Target, a DUF4426 domain-containing protein from Gammaproteobacteria: MNFAYRVFSAISLGLLLCFSAASQAQETPPVTATSKQFGNDTVHFSVLNTSFLTPQVARSYGIVRGKNKFLINVSVRRQSGPDNIALRATINGTQSDLIHRTPLDFREVIEQDAVYYIAEFAISNDERRDFRLQVNVDDKPSYDVQFIKMLYVDK

Starting nanobody, numbered sequentially along the chain: EVQLVESGGGLVQAGGSLRLSCAASGFTVSTSNMYWYRQAPGKEREWVAAINHDGLIIYADSVKGRFTISRDNSKNTVYLQMNSLKPEDTAVYYCNVQNFLGLFSILYYWGQGTQVTVSS

In silico complex, binder last:
């Protein structure tokens, strides 16, 4: 969702050459984007290497491109009957290697009918990173998300 | 209209080599982020290698030193040279393009895949 086209309706497995092509024909997005559901709310999150952004796109968002520089993106959407709407949230997060846990500094980005939260960070070599997010919407208890991602740097 | 057509798969003995090709049309490979993925039976599709729009190359740990991604801009084609093949490399290999139109808008397409089978 974050870096993919608009979500098309999921069509159950069928050999529909023409049919499934109109949806997001891929059940897995190009990068391993993941989500976690909390009732009617879904927290979407993804991590990307900033060197895969063009200079123009990176400048448009104030992102510094680098071989070892990454971006985590978070968004929250609520299913309200037929409507799926973006929610504003407060996000507190950290990322960790085997030794240190570092805060992620999220900022809000609003685009039309979407709200995103992005944080930039760097790594020194190929390594596993543990991410922990606390996402607060409305007066509900925080939505806690934890995931591990293997990140690769350019040689 | 965007198309990605993989070829070059087949049956090969362990220790052997194969070169996969991905012929692209409808966009320019030399200014795109190009990827190879693979999917073994019963497993999730996994990333193998990438070459970004600037020519920066990265590999998954499982293939470093054995696989080489490259491109031929005159043929609008991406290659995956696979050496020292192992039975665990057996999978359908997919070519993929992922171009950022904006930070939150990615134009991407998958090829149909090509089967690679490595016998012991």
């Amino acid at each position: 969702m974050n870096f993919a086209y608009r979500v098309f309706s999921a069509i159950s497995l069928g050999l529909l050459l023409c049919f499934s092509a109109a949806s997001q024909a891929q059940e897995t997005p190009p990068v391993t984007a993941t989500s976690k559901q909390f009732g009617n709310d879904t927290v979407h999150f993804s991590v990307l290497n900033t060197s895969f952004l063009t200079p123009q796109v990176a400048r448009s968002y104030g992102i510094v491109r680098g071989k070892n520089k990454f971006l985590i993106n978070v968004s929250v959407r609520r299913q309200s009957g037929p409507d799926n709407i973006a929610l504003r949230a407060t996000i507190n997060g950290t990322q960790s290697d085997l030794i240190h846990r570092t805060p992620l500094d999220f900022r809000e980005v609003i685009e039309q009918d979407a709200v995103y939260y992005i944080a930039e960070f760097a790594i020194s070599n190929d390594e596993r990173r543990d991410f922990r997010l606390q996402v607060n919407v409305d007066d509900k208890p925080s939505y806690d998300v934890q995931f591990i991602k293997m990140l690769y740097v350019d040689k | 209209e965007v198309q990605l057509v993989e070829s070059g798969g087949g049956l090969v003995q362990a220790g052997g080599s194969l070169r996969l090709s991905c012929a692209a049309s409808g966009f320019t490979v030399s200014t795109s982020n190009m990827y190879w993925y693979r999917q073994a039976p019963g497993k999730e599709r996994e990333w193998v290698a990438a070459i970004n729009h600037d020519g920066l190359i990265i590999y998954a740990d499982s293939v470093k030193g054995r696989f080489t991604i490259s491109r031929d801009n005159s043929k609008n084609t991406v290659y995956l040279q696979m050496n020292s093949l192992k039975p665990e490399d057996t999978a359908v290999y997919y070519c993929n393009v992922q171009n950022f139109l904006g930070l939150f808008s990615i134009l991407y397409y998958w090829g149909q895949g090509t089967q690679v089978t490595v016998s012991s």

All structures and binding outcomes here are computed predictions, not measurements.

## Mutant 1

The starting nanobody is the first template. Its N33 (CDR1) hydrogen-bonds to target F52's backbone. In CDR3, F104 lies against target Y61, Y116 and neighbors, S105 grazes the target's N-terminus, and Y108 meets target Q26 and P30. What follows from N33→T, F104→W, S105→Q and Y108→R?

Prediction: A much poorer predicted binder, with no reliable pose. Losing the N33 bond may contribute, but no replacement is isolated.

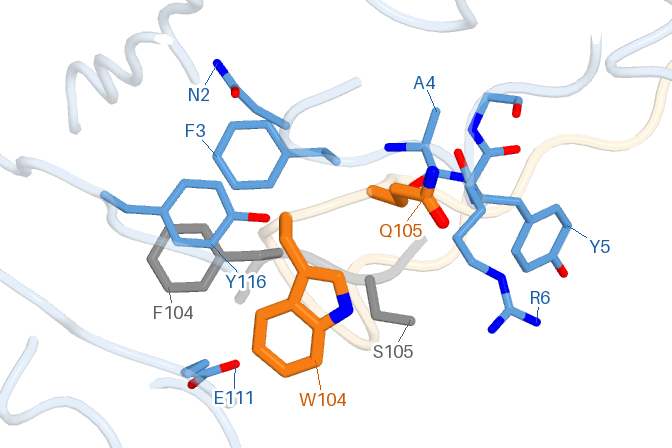
F104→W and S105→Q on the template's pose near target E111 and Y116, with old side chains gray, new ones orange and target residues blue. These views use one predicted model apiece and draw its polar contacts as dashes; the discussion ignores those that don't recur across predictions.

## Mutant 2

Binder I58 (CDR2) touches target F52, while L103 (CDR3) sits among target L53, Y61, I63, L71 and I118. How do I58→Y and L103→W fare?

Prediction: Predicted binding is sharply reduced, and the placement is uncertain. Either ring may crowd its hydrophobic site.

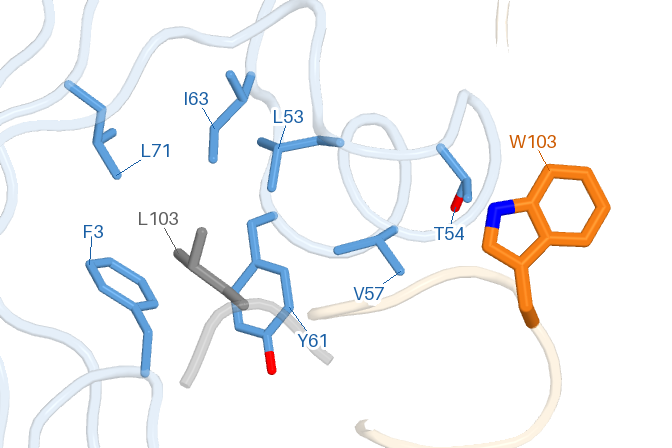
L103→W on the template's pose, near target L53, Y61, I63 and L71.

## Mutant 3

In CDR2, N52 hydrogen-bonds to target S51's backbone, and D54 forms a salt bridge with target R65. What do N52→G and D54→W do?

Prediction: They are predicted to destabilize the complex greatly. No dependable pose emerges, plausibly because both polar anchors disappear.

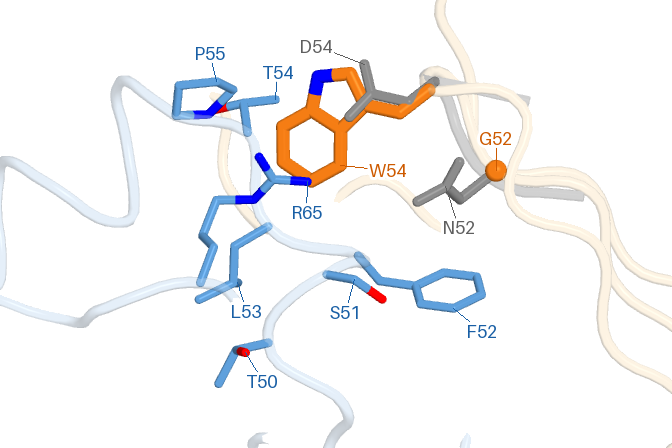
N52→G and D54→W on the template's pose, near target S51 and R65.

## Mutant 4

Binder L56 (CDR2) touches target D154, and Y108 rests on target Q26 and P30. What about L56→Y with Y108→N?

Prediction: This is a better predicted binder and becomes the template. In a shifted pose, Y56 reaches target F52 and K67 and hydrogen-bonds to D154's backbone, while N108 only brushes target V31. The broader contact at 56 probably outweighs the loss at 108.

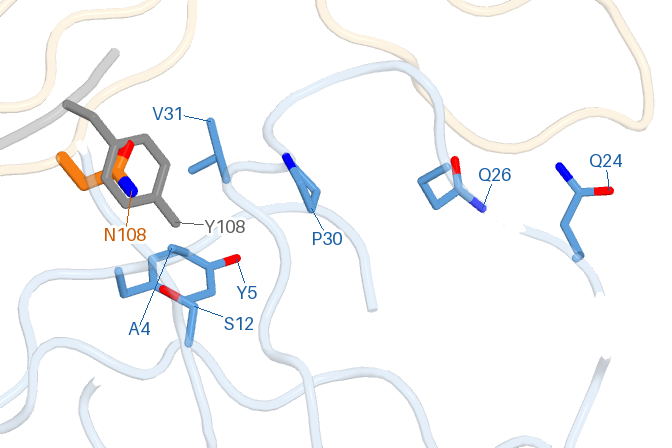
Y108→N near target Q26, P30 and V31.

## Mutant 5

Binder Y56 now contacts target F52, K67 and D154, and F104 still covers the patch around target Y61 and Y116. What happens with Y56→W and F104→N?

Prediction: Predicted binding is improved, and both carry forward. W56 spreads over target N49, F52, Y152, V153 and D154, hydrogen-bonding to the last, while N104 keeps only target Y116. As the pose shifts, binder L103's backbone gains a hydrogen bond to target Y61, and binder D61 escapes the like charge of target D126. These gains may offset the lost phenyl ring.

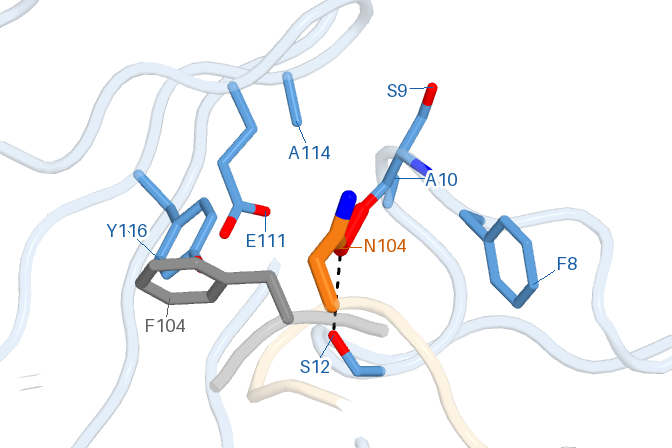
F104→N near target E111, A114 and Y116.

## Mutant 6

Binder N52 bonds to target S51's backbone, and L103 occupies the hydrophobic pocket around target Y61. What is the effect of N52→L and L103→F?

Prediction: Predicted binding falls steeply, leaving no trustworthy pose. Leucine cannot make asparagine's side-chain hydrogen bond, though F103 may share the blame.

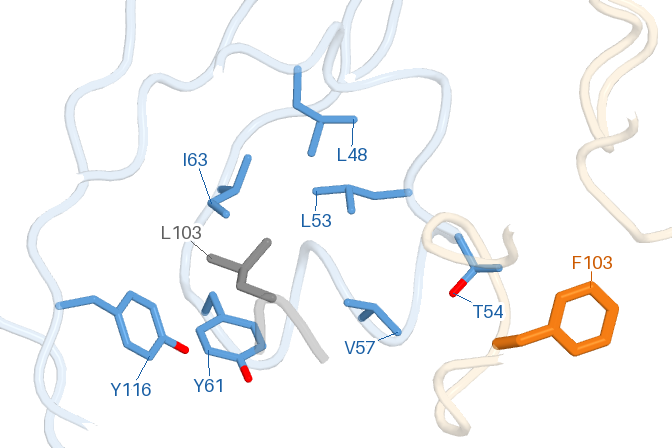
L103→F on the template's pose, near target L53, Y61 and I63.

## Mutant 7

In CDR3, F100 leans on target L48 and L53, beside the pocket holding binder L103. How does the loop respond to F100→P and L103→I?

Prediction: The mutant is a far poorer predicted binder and finds no settled position. Proline and β-branched isoleucine both restrict the backbone and may distort the loop.

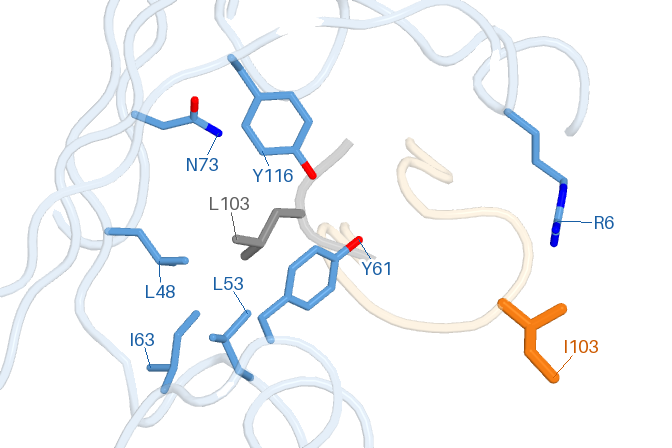
L103→I on the template's pose, near target L53, Y61 and Y116.

## Mutant 8

Binder Y35 (CDR1) presses on target F52, and G102 (CDR3) skims target V57 and Y61. What comes of Y35→N and G102→H?

Prediction: The pair is predicted to destabilize the complex severely, with no clear pose. Target F52 presumably loses an aromatic partner, and histidine may be too bulky at 102.

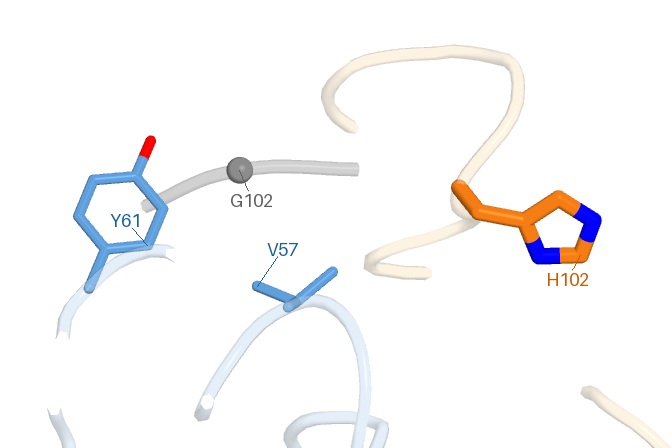
G102→H on the template's pose, beside target V57 and Y61.

## Mutant 9

Binder W56 spans target F52 and Y152 through D154, L101 and G102 graze target V57, and N104 touches target Y116. What results from W56→A, L101→F, G102→A and N104→F?

Prediction: Predicted binding is greatly reduced, and the pose is unresolved. Removing the broad tryptophan surface is one likely cause.

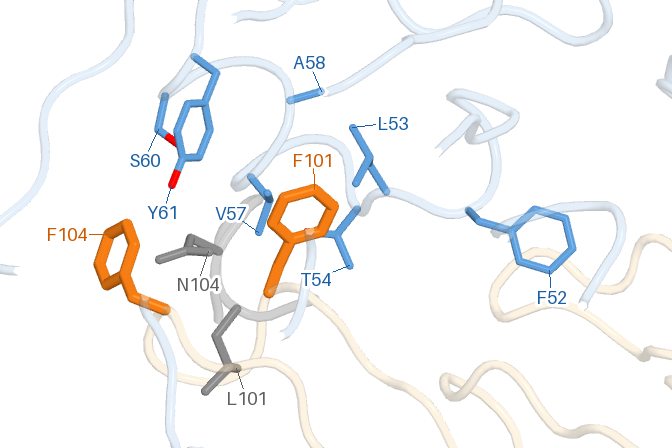
N104→F and L101→F on the template's pose, near target L53, V57 and Y61.

## Mutant 10

Binder N96, at the base of CDR3, has no lasting target contact, whereas L103 fills the pocket by target Y61. What do N96→Y and L103→F bring?

Prediction: A much poorer predicted binder, lacking a reliable pose. Sharing F103 with mutant 6 casts suspicion on that ring, although Y96 could disturb the loop.

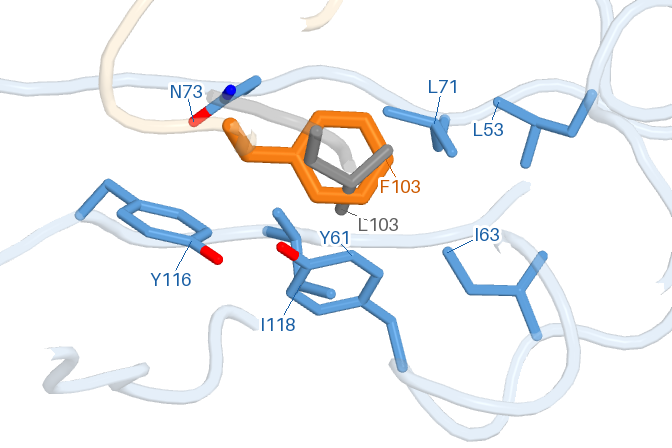
L103→F among target L53, Y61, I63 and L71.

## Mutant 11

Binder N104 touches target Y116, and S105 has no consistent partner. What is expected of N104→H and S105→D?

Prediction: Predicted binding drops heavily, with no convincing placement. The sparse original contacts do not explain this.

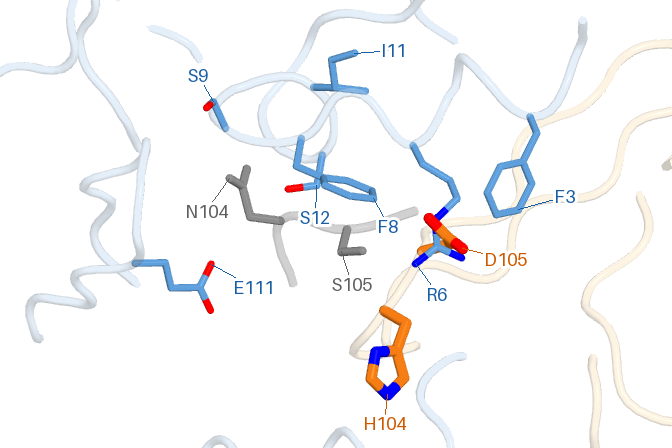
N104→H and S105→D on the template's pose, near target R6, F8 and E111.

## Mutant 12

Binder H53 (CDR2) hydrogen-bonds to the backbone of target S51 and L53 and contacts F52 and T54. Binder F100 meets target L48 and L53, G102 skims target V57 and Y61, and S105 is unpaired. How do H53→L, F100→Y, G102→T and S105→D fare?

Prediction: They are predicted to stabilize the complex, giving a new template. The pose shifts, binder L53 retains target F52 and T54, and the three CDR3 contact patterns persist. Binder N52 gains another hydrogen bond to target S51, while W56 loses its bond to target D154. Better seating of CDR2 may help, but no single replacement earns the credit. Since D105 is tolerated here, H104 looks the likelier problem in mutant 11.

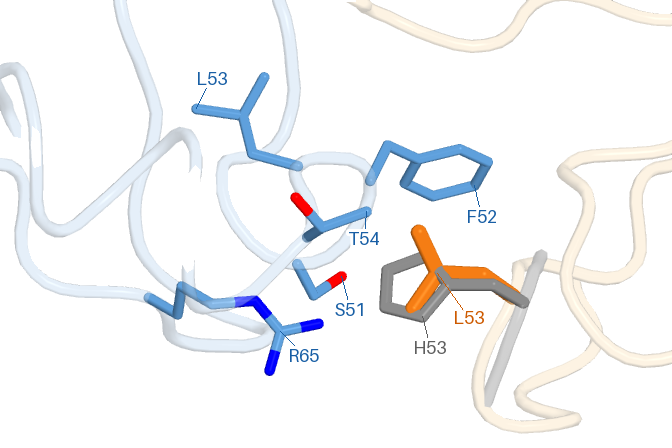
H53→L near target S51, F52 and T54.

## Mutant 13

Binder Y35 contacts target F52, and L103 lines the pocket around target Y61. What follows from Y35→F and L103→E?

Prediction: Predicted binding is strongly reduced. In a shifted pose, F35 keeps target F52. E103 hydrogen-bonds to target N73 but retains only Y61 and L71 from the pocket. A carboxylate among hydrophobic side chains probably costs more than that bond returns.

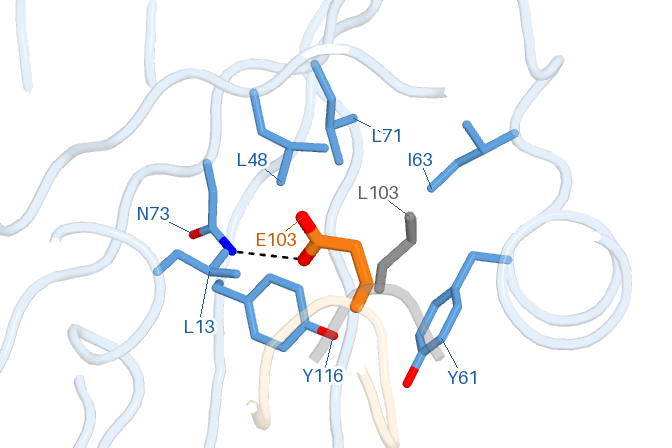
L103→E near target Y61, L71 and N73.

## Mutant 14

Binder L53 touches target F52 and T54, D54 pairs with target R65, Y100 meets target L48 and L53, and L101 grazes target V57. What about L53→F, D54→R, Y100→Q and L101→P?

Prediction: This is a far poorer predicted binder. The pose shifts and F53 adds contacts, but R54 sits near target R65, Q100 loses target L48, and P101 still barely reaches target V57. Trading a salt bridge for repulsion is a likely penalty.

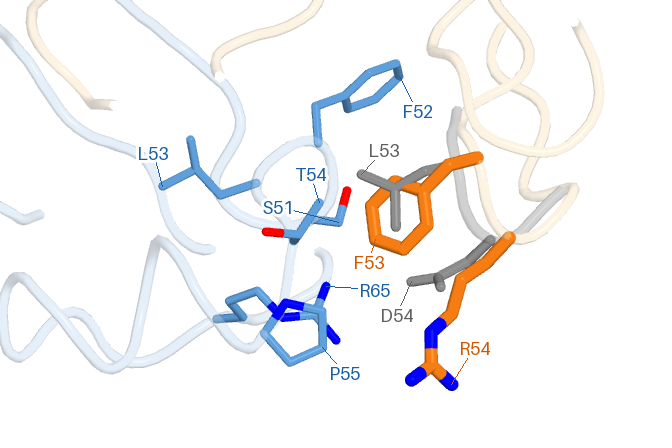
L53→F and D54→R near target F52, P55 and R65.

## Mutant 15

In CDR3, Q98 brushes target T32, Y100 rests on target L48 and L53, L101 grazes target V57, and L103 holds the pocket. What do Q98→E, Y100→I, L101→F and L103→R do?

Prediction: They are predicted to destabilize the complex substantially. In a different pose, F101 takes over the pocket and R103 hydrogen-bonds to target Q112 instead. I100 makes only glancing contact, and E98 none that lasts. The pocket apparently favors a hydrophobic occupant, yet refilling it does not rescue this mutant.

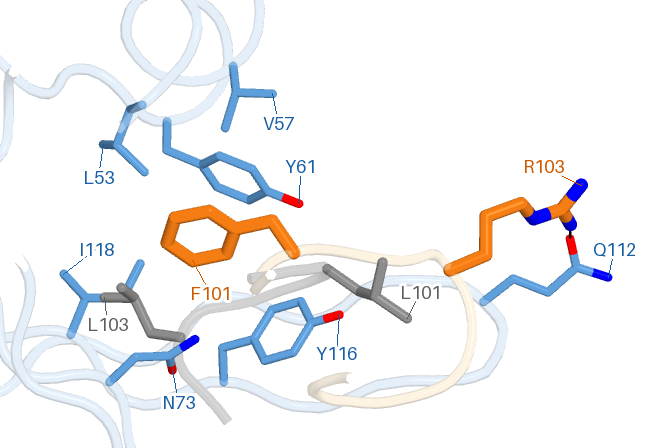
L103→R and L101→F, with the template laid onto the new pose, near target Y61, Q112 and I118.

## Mutant 16

Binder L53 touches target F52 and T54, L101 and T102 skim target V57, and L103 sits in the pocket. What happens with L53→M, L101→V, T102→S and L103→F?

Prediction: Predicted binding is greatly reduced. The pose shifts, but M53 adds target L53, V101 and S102 remain peripheral, and F103 keeps all of leucine's partners. The contacts do not explain the loss, though a poorly fitting F103 would agree with mutants 6 and 10.

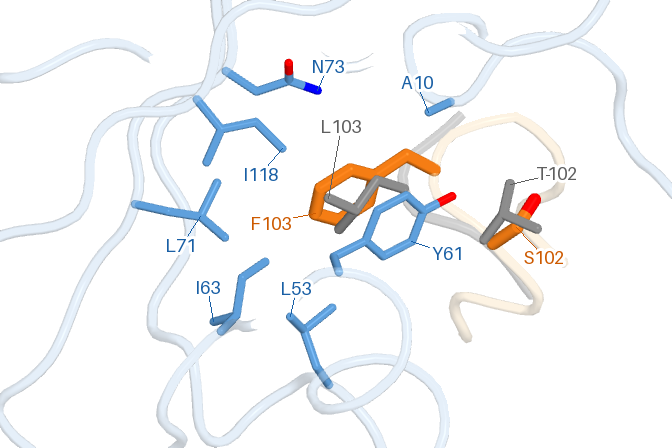
L103→F and T102→S, with the template laid onto the new pose, near target Y61, I63 and L71.

## What the target wants

Mutant 12 is the best design, a far better predicted binder than the start, with a confidently modelled interface. It carries H53→L, L56→W, F100→Y, G102→T, F104→N, S105→D and Y108→N.

Final sequence: EVQLVESGGGLVQAGGSLRLSCAASGFTVSTSNMYWYRQAPGKEREWVAAINLDGWIIYADSVKGRFTISRDNSKNTVYLQMNSLKPEDTAVYYCNVQNYLTLNDILNYWGQGTQVTVSS

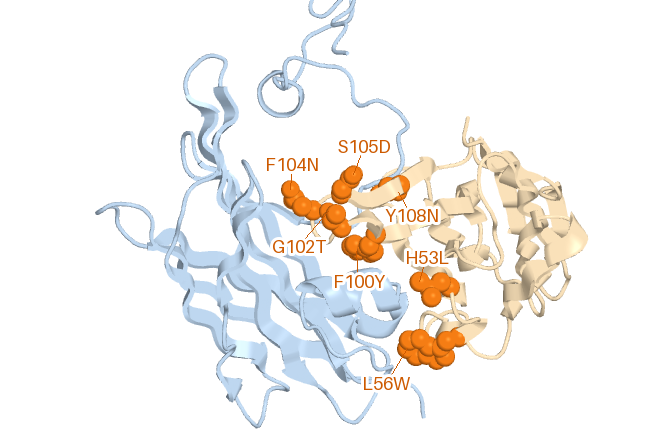
The whole final complex, with the target pale blue, the binder pale orange and the changed side chains as orange spheres.

The predictions favor surrounding target F52 with binder N33, Y35, A50, N52, L53, W56 and I58. They favor asparagines at binder 33 and 52 for backbone hydrogen bonds, an acid at 54 facing target R65, and a large aromatic at 56 reaching target D154. In CDR3, they favor an aromatic at 100 against target L48 and L53, and leucine at 103 in the pocket of target L53, Y61, I63, L71, Y116 and I118. Small polar residues suffice at binder 104 and 108.

They disfavor a positive charge at binder 54, loss of the asparagine at 52, and charged, aromatic or β-branched residues at 103. Every mutant combines replacements, so these individual preferences remain inferences.